A phenylalanine on a β-strand lies at the centre of the site addressed here, on a universal stress protein from Actinospica. The binder is a 70-residue miniprotein. All structures and binding outcomes described below are computed predictions, not measurements.

Target sequence: MMPTSIGRVIVGVDGSPGSLHALRRAVEFSRAWRAPLYPVLAWTPPGGESTARLRPVPELERDWWQSAEHRLNAAFEEGLGAVPIDIDCEPQVVRGPAGAALVDVADQPDDLIVVGSGRHGVFHRLTHCHVAGYCIAHADCSVFVVPPPPLAGTPRHLRHRKRLAA

Starting binder: MPDFDIIIKLKKSQANMLLALPDRAVAETLKEAVERAESDGMIIARIDEEKGEITLFDEDGNILDKRPIR

This is the structural model for those sequences.
């Protein structure tokens, strides 16, 4: 039996189409290496961490936590339909910026971080720069940045032909 | 600037993980390039599907290799 080069697959999930695509890719990696899957949804207080620390309101924090859990469950349903029964899956909800949360969870050298990229609009690029860029810069383990799915109405054939024509 | 389709950060010792990529040509091209690269640290591989090429960088951003996908 060949030893695996990947011990755990840690994937960033925020419910966006890009993160759902990353989740599906992470499942494929988890199967290929028979490595447990750690989906991570990170959240921060909507008004900012500084304000939340100055005026902590436990009921609000509970609501934010519950919202994060609902988003993670919804992402599983939308991205996968069902949790695959052939892999160990340990979903996690973490408070903090997503890039830092992923790097903190991925604390083993044979970990693989899987994150989506943002190719849609300026907002998606800013999201990509924050999370994927942070992971590339700070992770001591492998990082795989998954491209977003093709734009709606853009046939895969046309993208493939553009690549070949170049 | 063209968007890269895939970005992968890895060590040379982890090149076998690239065989799990669905596109065999990309997987084999990247694995060969990573194994040949002159780097003691992590390698950052970028795949430009529009141009059909890969680029390898070191952690400082220096280009280690650039080649077409075969």
């Amino acid at each position: 039996m060949m030893p695996t080069s990947i011990g755990r697959v840690i994937v960033g999930v925020d419910g966006s189409p890009g993160s759902l695509h990353a989740l599906r890719r992470a499942v494929e990696f988890s199967r290929a290496w028979r490595a447990p899957l750690y989906p991570v949804l990170a959240w921060t207080p909507p008004g900012g961490e500084s304000t939340a620390r100055l005026r902590p309101v436990p009921e609000l924090e509970r609501d934010w936590w519950q919202s994060a859990e609902h988003r993670l469950n919804a992402a599983f349903e939308e991205g996968l339909g069902a949790v695959p029964i052939d892999i160990d899956c340990e979903p996690q909800v973490v408070r903090g910026p997503a890039g830092a949360a992923l790097v903190d969870v991925a604390d083993q050298p044979d970990d693989l971080i899987v994150v989506g990229s943002g190719r849609h609009g300026v907002f998606h690029r800013l999201t990509h720069c924050h999370v994927a860029g942070y992971c590339i810069a700070h992770a001591d383990c492998s990082v795989f940045v998954v491209p977003p799915p093709p734009l709606a109405g853009t046939p895969r054939h046309l993208r493939h032909r553009k690549r070949l024509a170049a | 600037m063209p968007d890269f389709d895939i970005i992968i950060k890895l060590k040379k010792s982890q090149a076998n993980m690239l065989l799990a990529l669905p596109d065999r040509a990309v997987a084999e091209t990247l694995k060969e390039a990573v194994e040949r690269a002159e780097s003691d640290g992590m390698i950052i591989a970028r795949i430009d599907e529009e141009k059909g090429e890969i680029t390898l960088f070191d952690e400082d951003g220096n280009i280690l290799d650039k080649r077409p996908i075969r």

In the starting model, the binder's first strand pairs with the target strand bearing that phenylalanine, F144, through backbone hydrogen bonds from binder I7 and K9 to target V145 and V143. Binder I6, I8 and L21 surround the F144 ring, while M17 and A20, on the binder's first helix, meet a hydrophobic patch around target W33. Each variant is made from, and compared with, the best design so far, termed the incumbent.

Predicted binding with K11P improves, and this variant becomes the incumbent. The lysine, in the loop after the binder's first strand, has no stable partner, whereas the proline rests against target M2. The pose shifts: binder S13 and Q14 gain contacts with the target's N-terminal segment, and binder I44 leaves target I136. Proline restricts the backbone and may hold the loop in a shape that suits this segment.

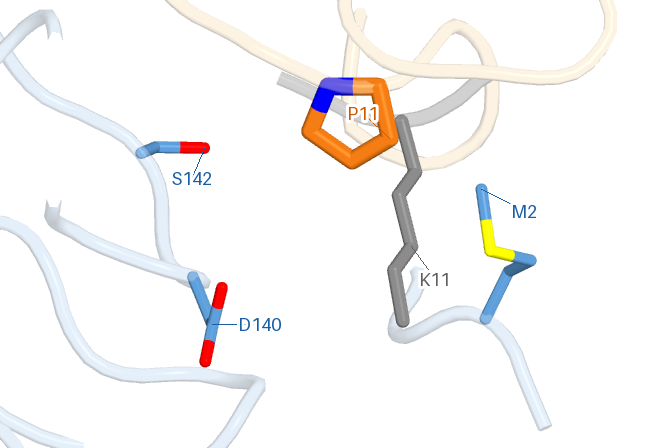
K11P near target M2, D140 and S142, with the old side chain in gray, the new one in orange and target residues in blue. Dashes in these pictures mark polar contacts in a single prediction; the description keeps to bonds found in a majority of the models.

For M42Q, the model expects binding to fall, so M42 is retained. This binder loop methionine lies against target C141; glutamine instead hydrogen-bonds to the backbone of target D140, in a shifted pose. The polar bond probably does not repay the loss of nonpolar contact and the cost of stripping water from an amide.

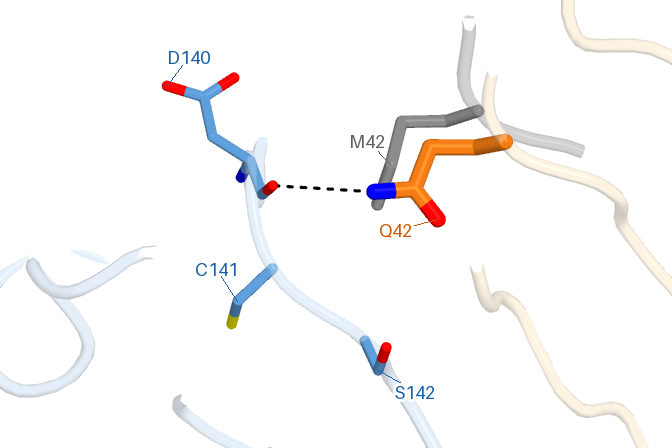
M42Q beside target D140, C141 and S142.

In the E50T variant, predicted recognition of the target is intact, and the incumbent stands. Neither side chain at this binder loop position engages the target consistently, which may explain why removing the charge matters little.

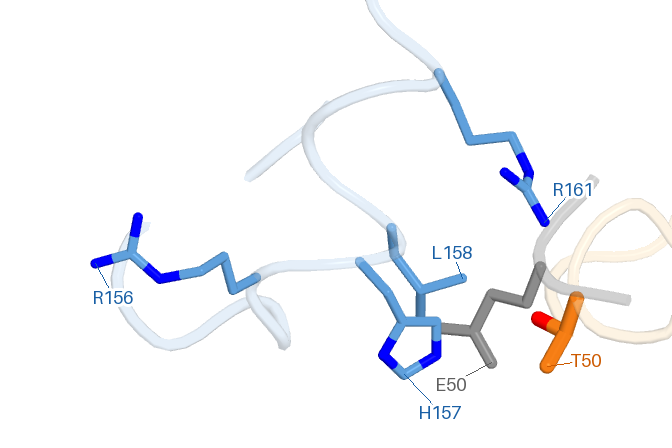
E50T with target R156, H157, L158 and R161.

Modelled binding with K9L+Q14D+M17Y worsens sharply, and the edits are discarded. In the incumbent, binder K9 hydrogen-bonds to the backbone of target I136 and A139, binder Q14 bonds to target S5 and S142, and binder M17 nestles among target I6, W33 and L112. Leucine and aspartate lack the original side-chain hydrogen-bond donors, and tyrosine is bulkier and more polar than methionine. Any of these could contribute, but the variant cannot be placed reliably on the target.

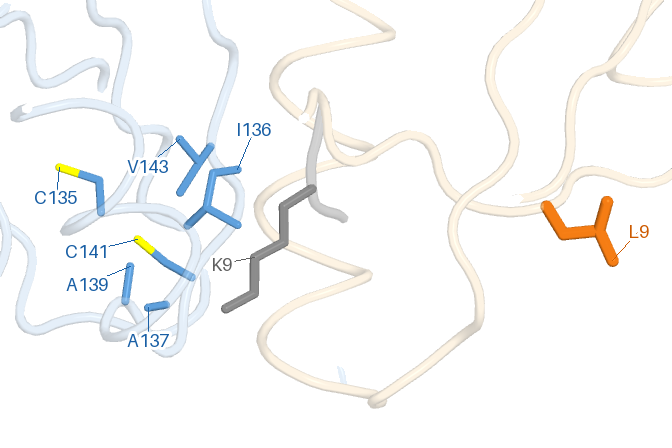
K9L, with the variant laid onto the earlier design's pose, near target I136, A139 and V143.

For D3N, binding is expected to hold, leaving the incumbent in place. The aspartate, near the binder's N-terminus, only grazes target H120, G121 and P148, and asparagine makes no lasting contact. Binder F4 picks up target P148 without evident benefit.

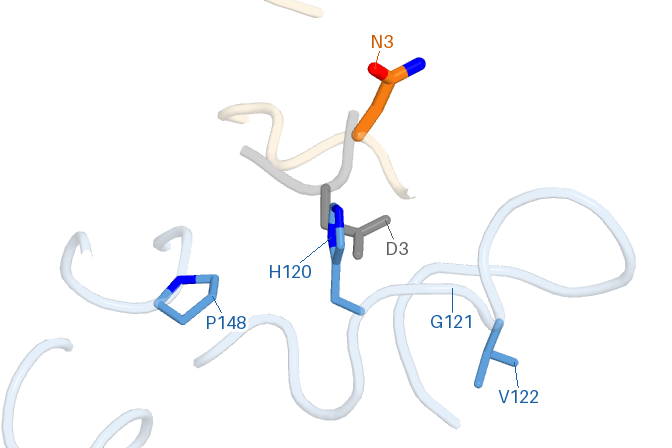
D3N near target H120, G121, V122 and P148.

In the I6H+A25M+M42Q variant, computed recognition is far poorer, with no dependable binding mode, and nothing is carried forward. Histidine puts a polar ring where binder I6 covers target F144 and P147, while A25, on the binder's second helix, has no regular target contact to lose. M42Q is already unfavorable alone. The larger drop suggests an added cost from the other edits, whose shares cannot be separated.

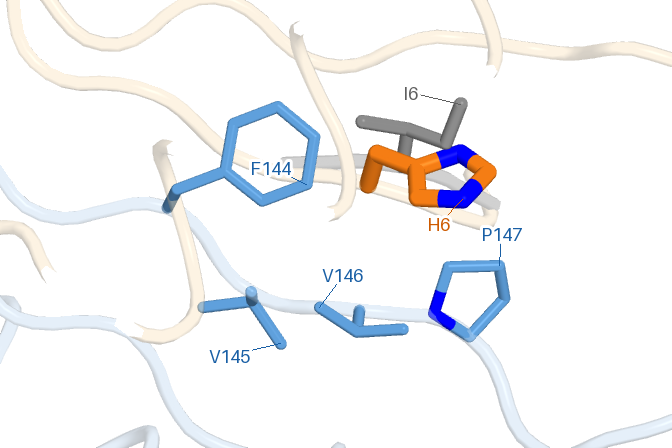
I6H, with the variant laid onto the earlier design's pose, beside target F144, V145, V146 and P147.

Predicted binding with I69L holds, and the incumbent is unchanged. Neither isomer, in the binder's C-terminal loop, settles against the target. Elsewhere, binder I44 regains target I136 and binder P22 loses target R25, with no net effect.

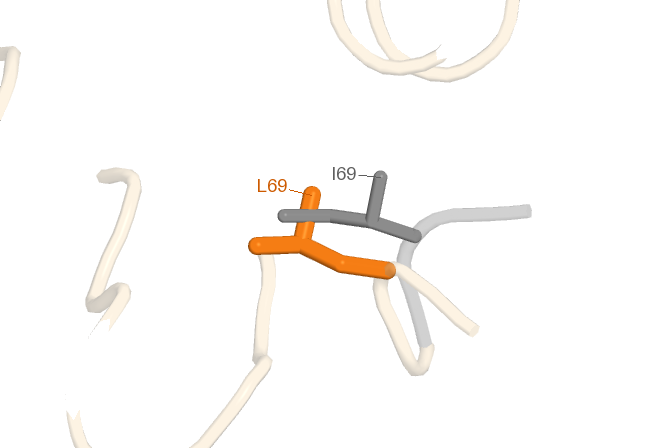
I69L, with the old binder laid onto the new pose and no target residue close enough to draw.

For Q14G, the model expects binding to fall, and Q14 stays. This binder loop glutamine lies along target P3 and T4 and hydrogen-bonds to target S142 and the backbone of S5. Glycine keeps none of these interactions, and binder S13 also parts from target M2. The glutamine thus appears to bridge the target's N-terminal segment and its paired strand; glycine may loosen the loop as well.

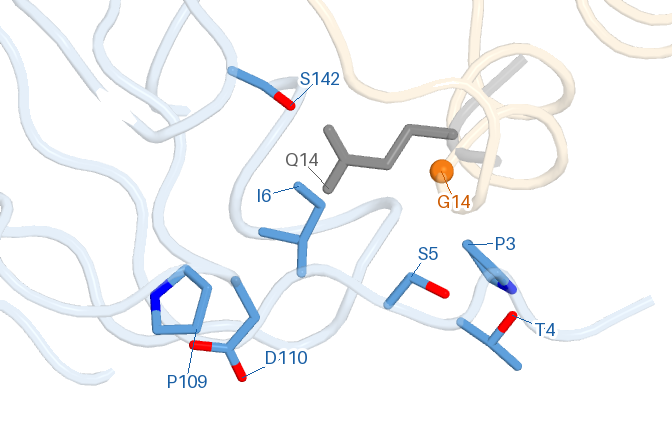
Q14G among target P3, T4, S5 and S142.

In the M17F variant, modelled recognition is preserved but no better, so M17 remains. The phenylalanine, on the binder's first helix, keeps target W33 and L112, gives up target I6 and reaches target F29 and F144. This patch seems to accept either a flexible or an aromatic nonpolar side chain.

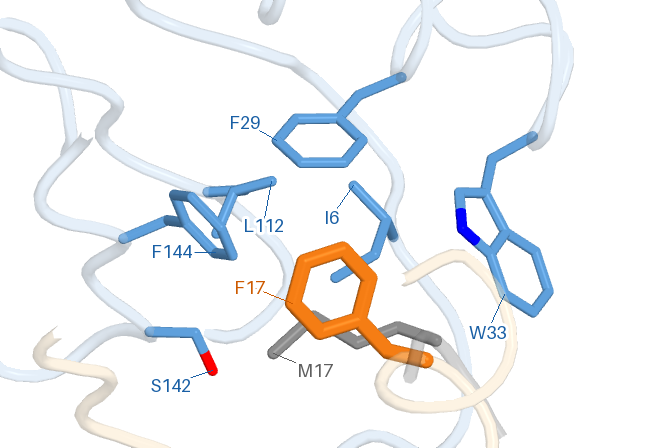
M17F with target I6, F29, W33, L112 and F144.

Computed binding with D23F holds, and the edit is not adopted. The aspartate, in the loop after the binder's first helix, has no persistent partner, and phenylalanine merely brushes target L164. Binder F4 and I44 gain contacts, but the new ring probably buries too little surface to help.

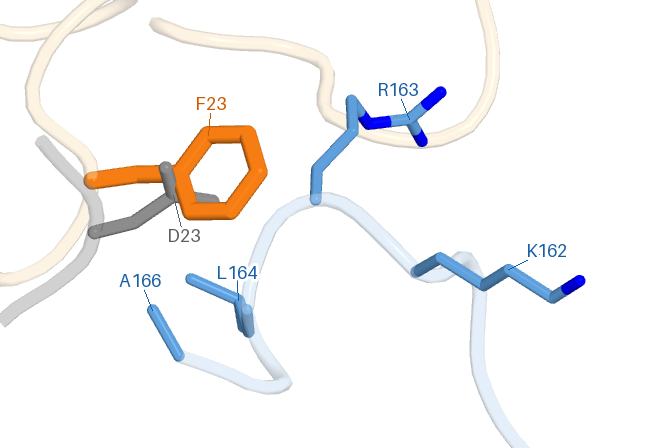
D23F near target K162, R163, L164 and A166.

For K9E+L10M+R70K, binding is predicted to fall steeply, and the incumbent stands. The binder adopts a different pose, in which E9 forms a salt bridge with target R25 and pairs with target V145 instead of V143. Binder M10 only skims target P147, and position 70 remains uninvolved. Glutamate cannot donate the lysine's hydrogen bonds to the target backbone, making the charge reversal a plausible cause, although this variant does not isolate it.

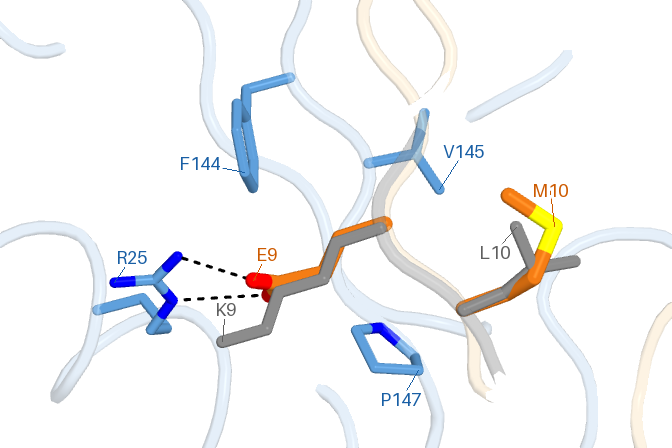
K9E and L10M, with the old binder laid onto the new pose, near target R25, F144, V145 and P147.

In the I6Y+I7E+P22L variant, predicted recognition is better, and all three edits join K11P in the new incumbent. On the binder strand, Y6 still covers target F144 and P147, while E7 keeps the backbone pairing with target V145 and also leans on target I136, presumably through its methylene groups. Binder loop residue 22 trades target R25 for F144. As the pose shifts, binder L18 meets target I6 and W33, and binder L21 leaves F144. Better nonpolar coverage may explain the gain, but no single edit can be credited.

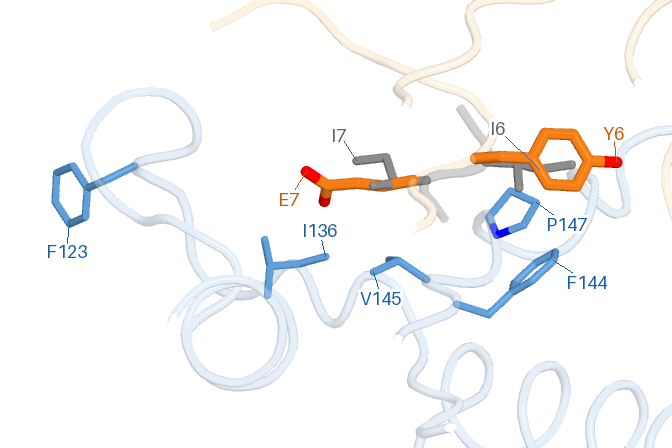
I7E and I6Y with target F123, I136, F144, V145 and P147.

Modelled binding with D5E holds, so D5 is kept. Either acid, at the start of the binder's first strand, makes only glancing contact with target V145 and P147, and the extra methylene apparently adds nothing.

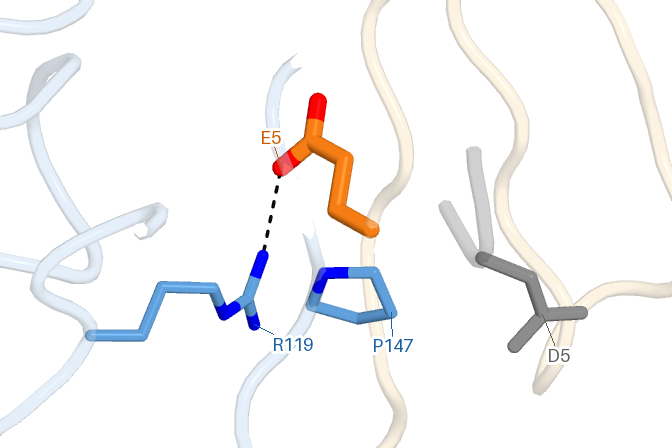
D5E near target R119 and P147.

For E7I+I8A+M42L, the model expects binding to fall drastically and finds no reliable arrangement of the complex; the edits are dropped. E7I restores a residue that earlier incumbents tolerate. I8A shortens a binder side chain resting on target F144, and M42L places a branched one at the contact with target C141. Lost packing at either place could be responsible, but neither edit is tested alone.

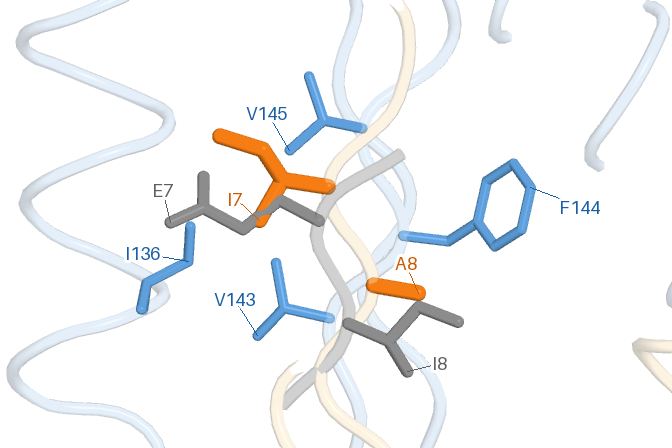
E7I and I8A beside target I136, V143, F144 and V145.

In the Y6F variant, computed recognition is intact, and the incumbent keeps Y6. Binder F6 stays against target P147 but no longer against F144. The tyrosine hydroxyl therefore seems dispensable.

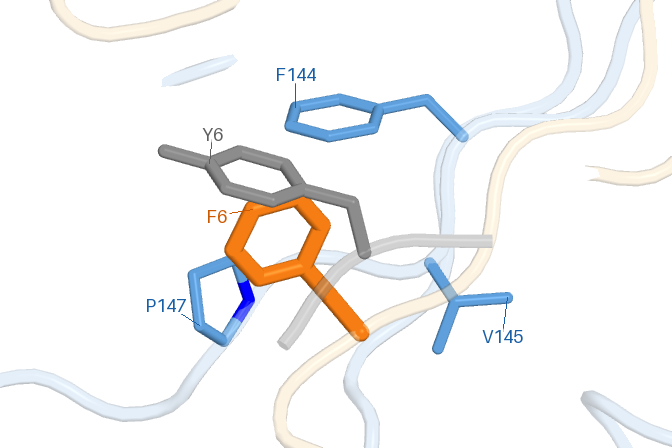
Y6F with target F144, V145 and P147.

Predicted binding with K9S worsens greatly, and K9 is retained. Serine preserves the strand pairing with target V143 and a contact with target I136, but loses the hydrogen bonds to the backbone of target I136 and A139. The pose shifts, and binder P11 and S13 disengage from the target's N-terminus. Lysine probably delivers its positive charge to carbonyl oxygens at the end of a target helix, which serine is too short to reach. This reading also fits the variants containing K9L and K9E.

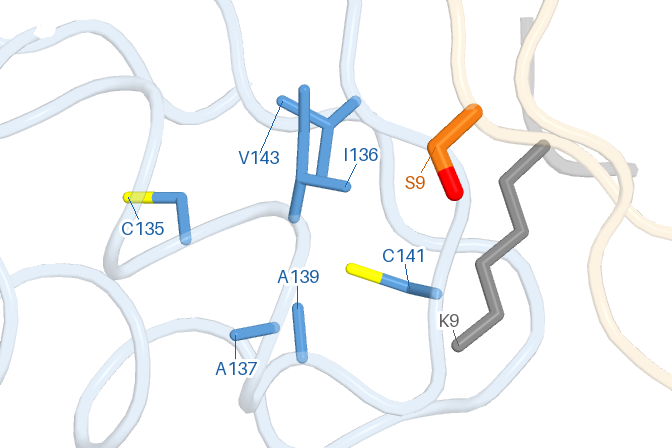
K9S near target I136, A137, A139, C141 and V143.

For A20M, binding is expected to rise, and the variant becomes the incumbent. By this stage the alanine, on the binder's first helix, has no sustained target contact, whereas methionine extends to target F29, A32 and W33. In the adjusted pose, binder M17 regains target L112 and S142 and binder L21 returns to target F144, although binder L18 leaves target I6. The longer, pliable side chain likely fills nonpolar space that alanine leaves open.

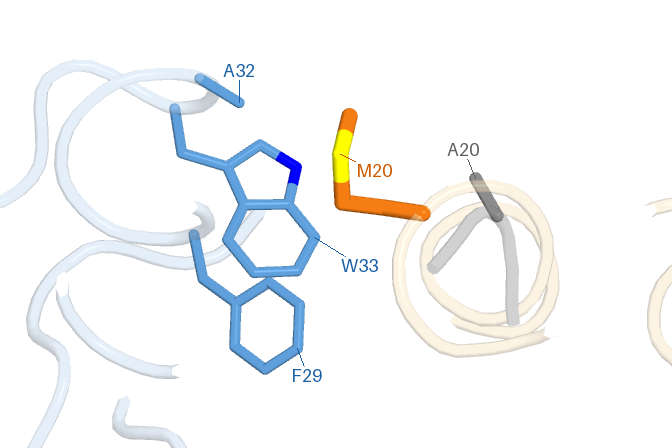
A20M, with the old binder laid onto the new pose, beside target F29, A32 and W33.

In the Y6I variant, modelled recognition is essentially unchanged, and Y6 stays. Both binder residues cover target F144 and P147. That this reversion is neutral suggests the earlier gain from I6Y+I7E+P22L owes more to I7E, P22L or both than to the tyrosine.

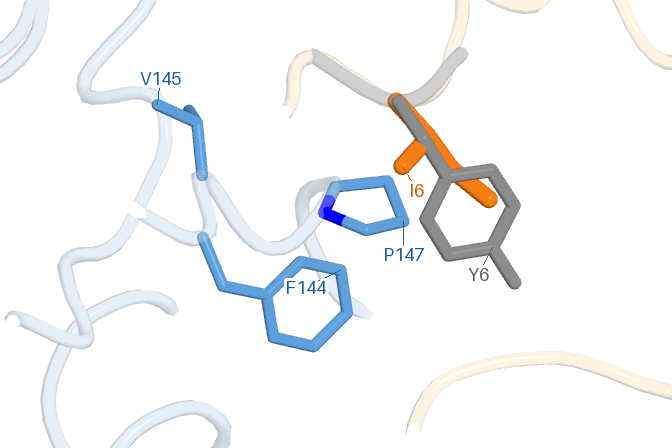
Y6I beside target F144, V145 and P147.

The best design overall carries I6Y+I7E+K11P+A20M+P22L. It is predicted to bind far better than the starting binder, and its interface is modelled with confidence.

Final binder: MPDFDYEIKLPKSQANMLLMLLDRAVAETLKEAVERAESDGMIIARIDEEKGEITLFDEDGNILDKRPIR

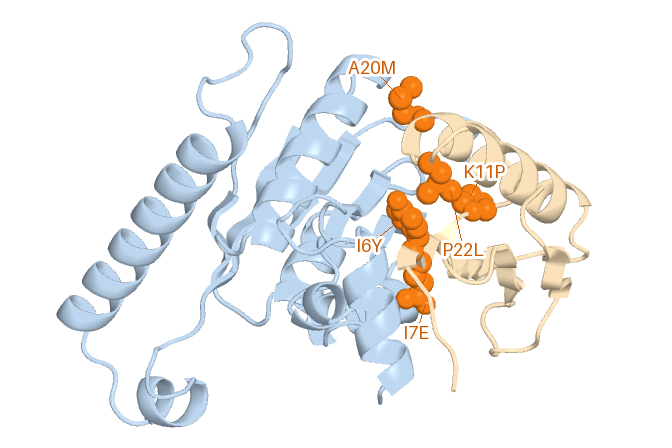
The whole final complex, with the target in pale blue, the binder in pale orange and side chains that differ from the start as orange spheres.

The predictions favor a binder whose strand pairs with target V143 and V145 through positions 9 and 7. Position 9 calls for lysine, long and positively charged, to reach the backbone of target I136 and A139, whereas position 7 accommodates isoleucine or glutamate. In the following binder loop, proline at 11 and glutamine at 14 are favored for engaging the target's N-terminal segment.

Around target F144, the predictions favor sizeable, largely nonpolar side chains: isoleucine, phenylalanine or tyrosine at binder position 6, accompanied by I8, L21 and L22, whose individual contributions are untested. The patch around target W33 suits methionine or phenylalanine at binder position 17 and methionine at 20, and target C141 is better served by methionine than glutamine at 42. The changes to avoid are shortening binder K9, removing the Q14 side chain and making position 42 polar; reversing the charge at 9 and trimming I8 are also suspect, on the evidence of combined edits only. The edits tried at peripheral binder positions 3, 5, 23, 50 and 69 offer no predicted gain.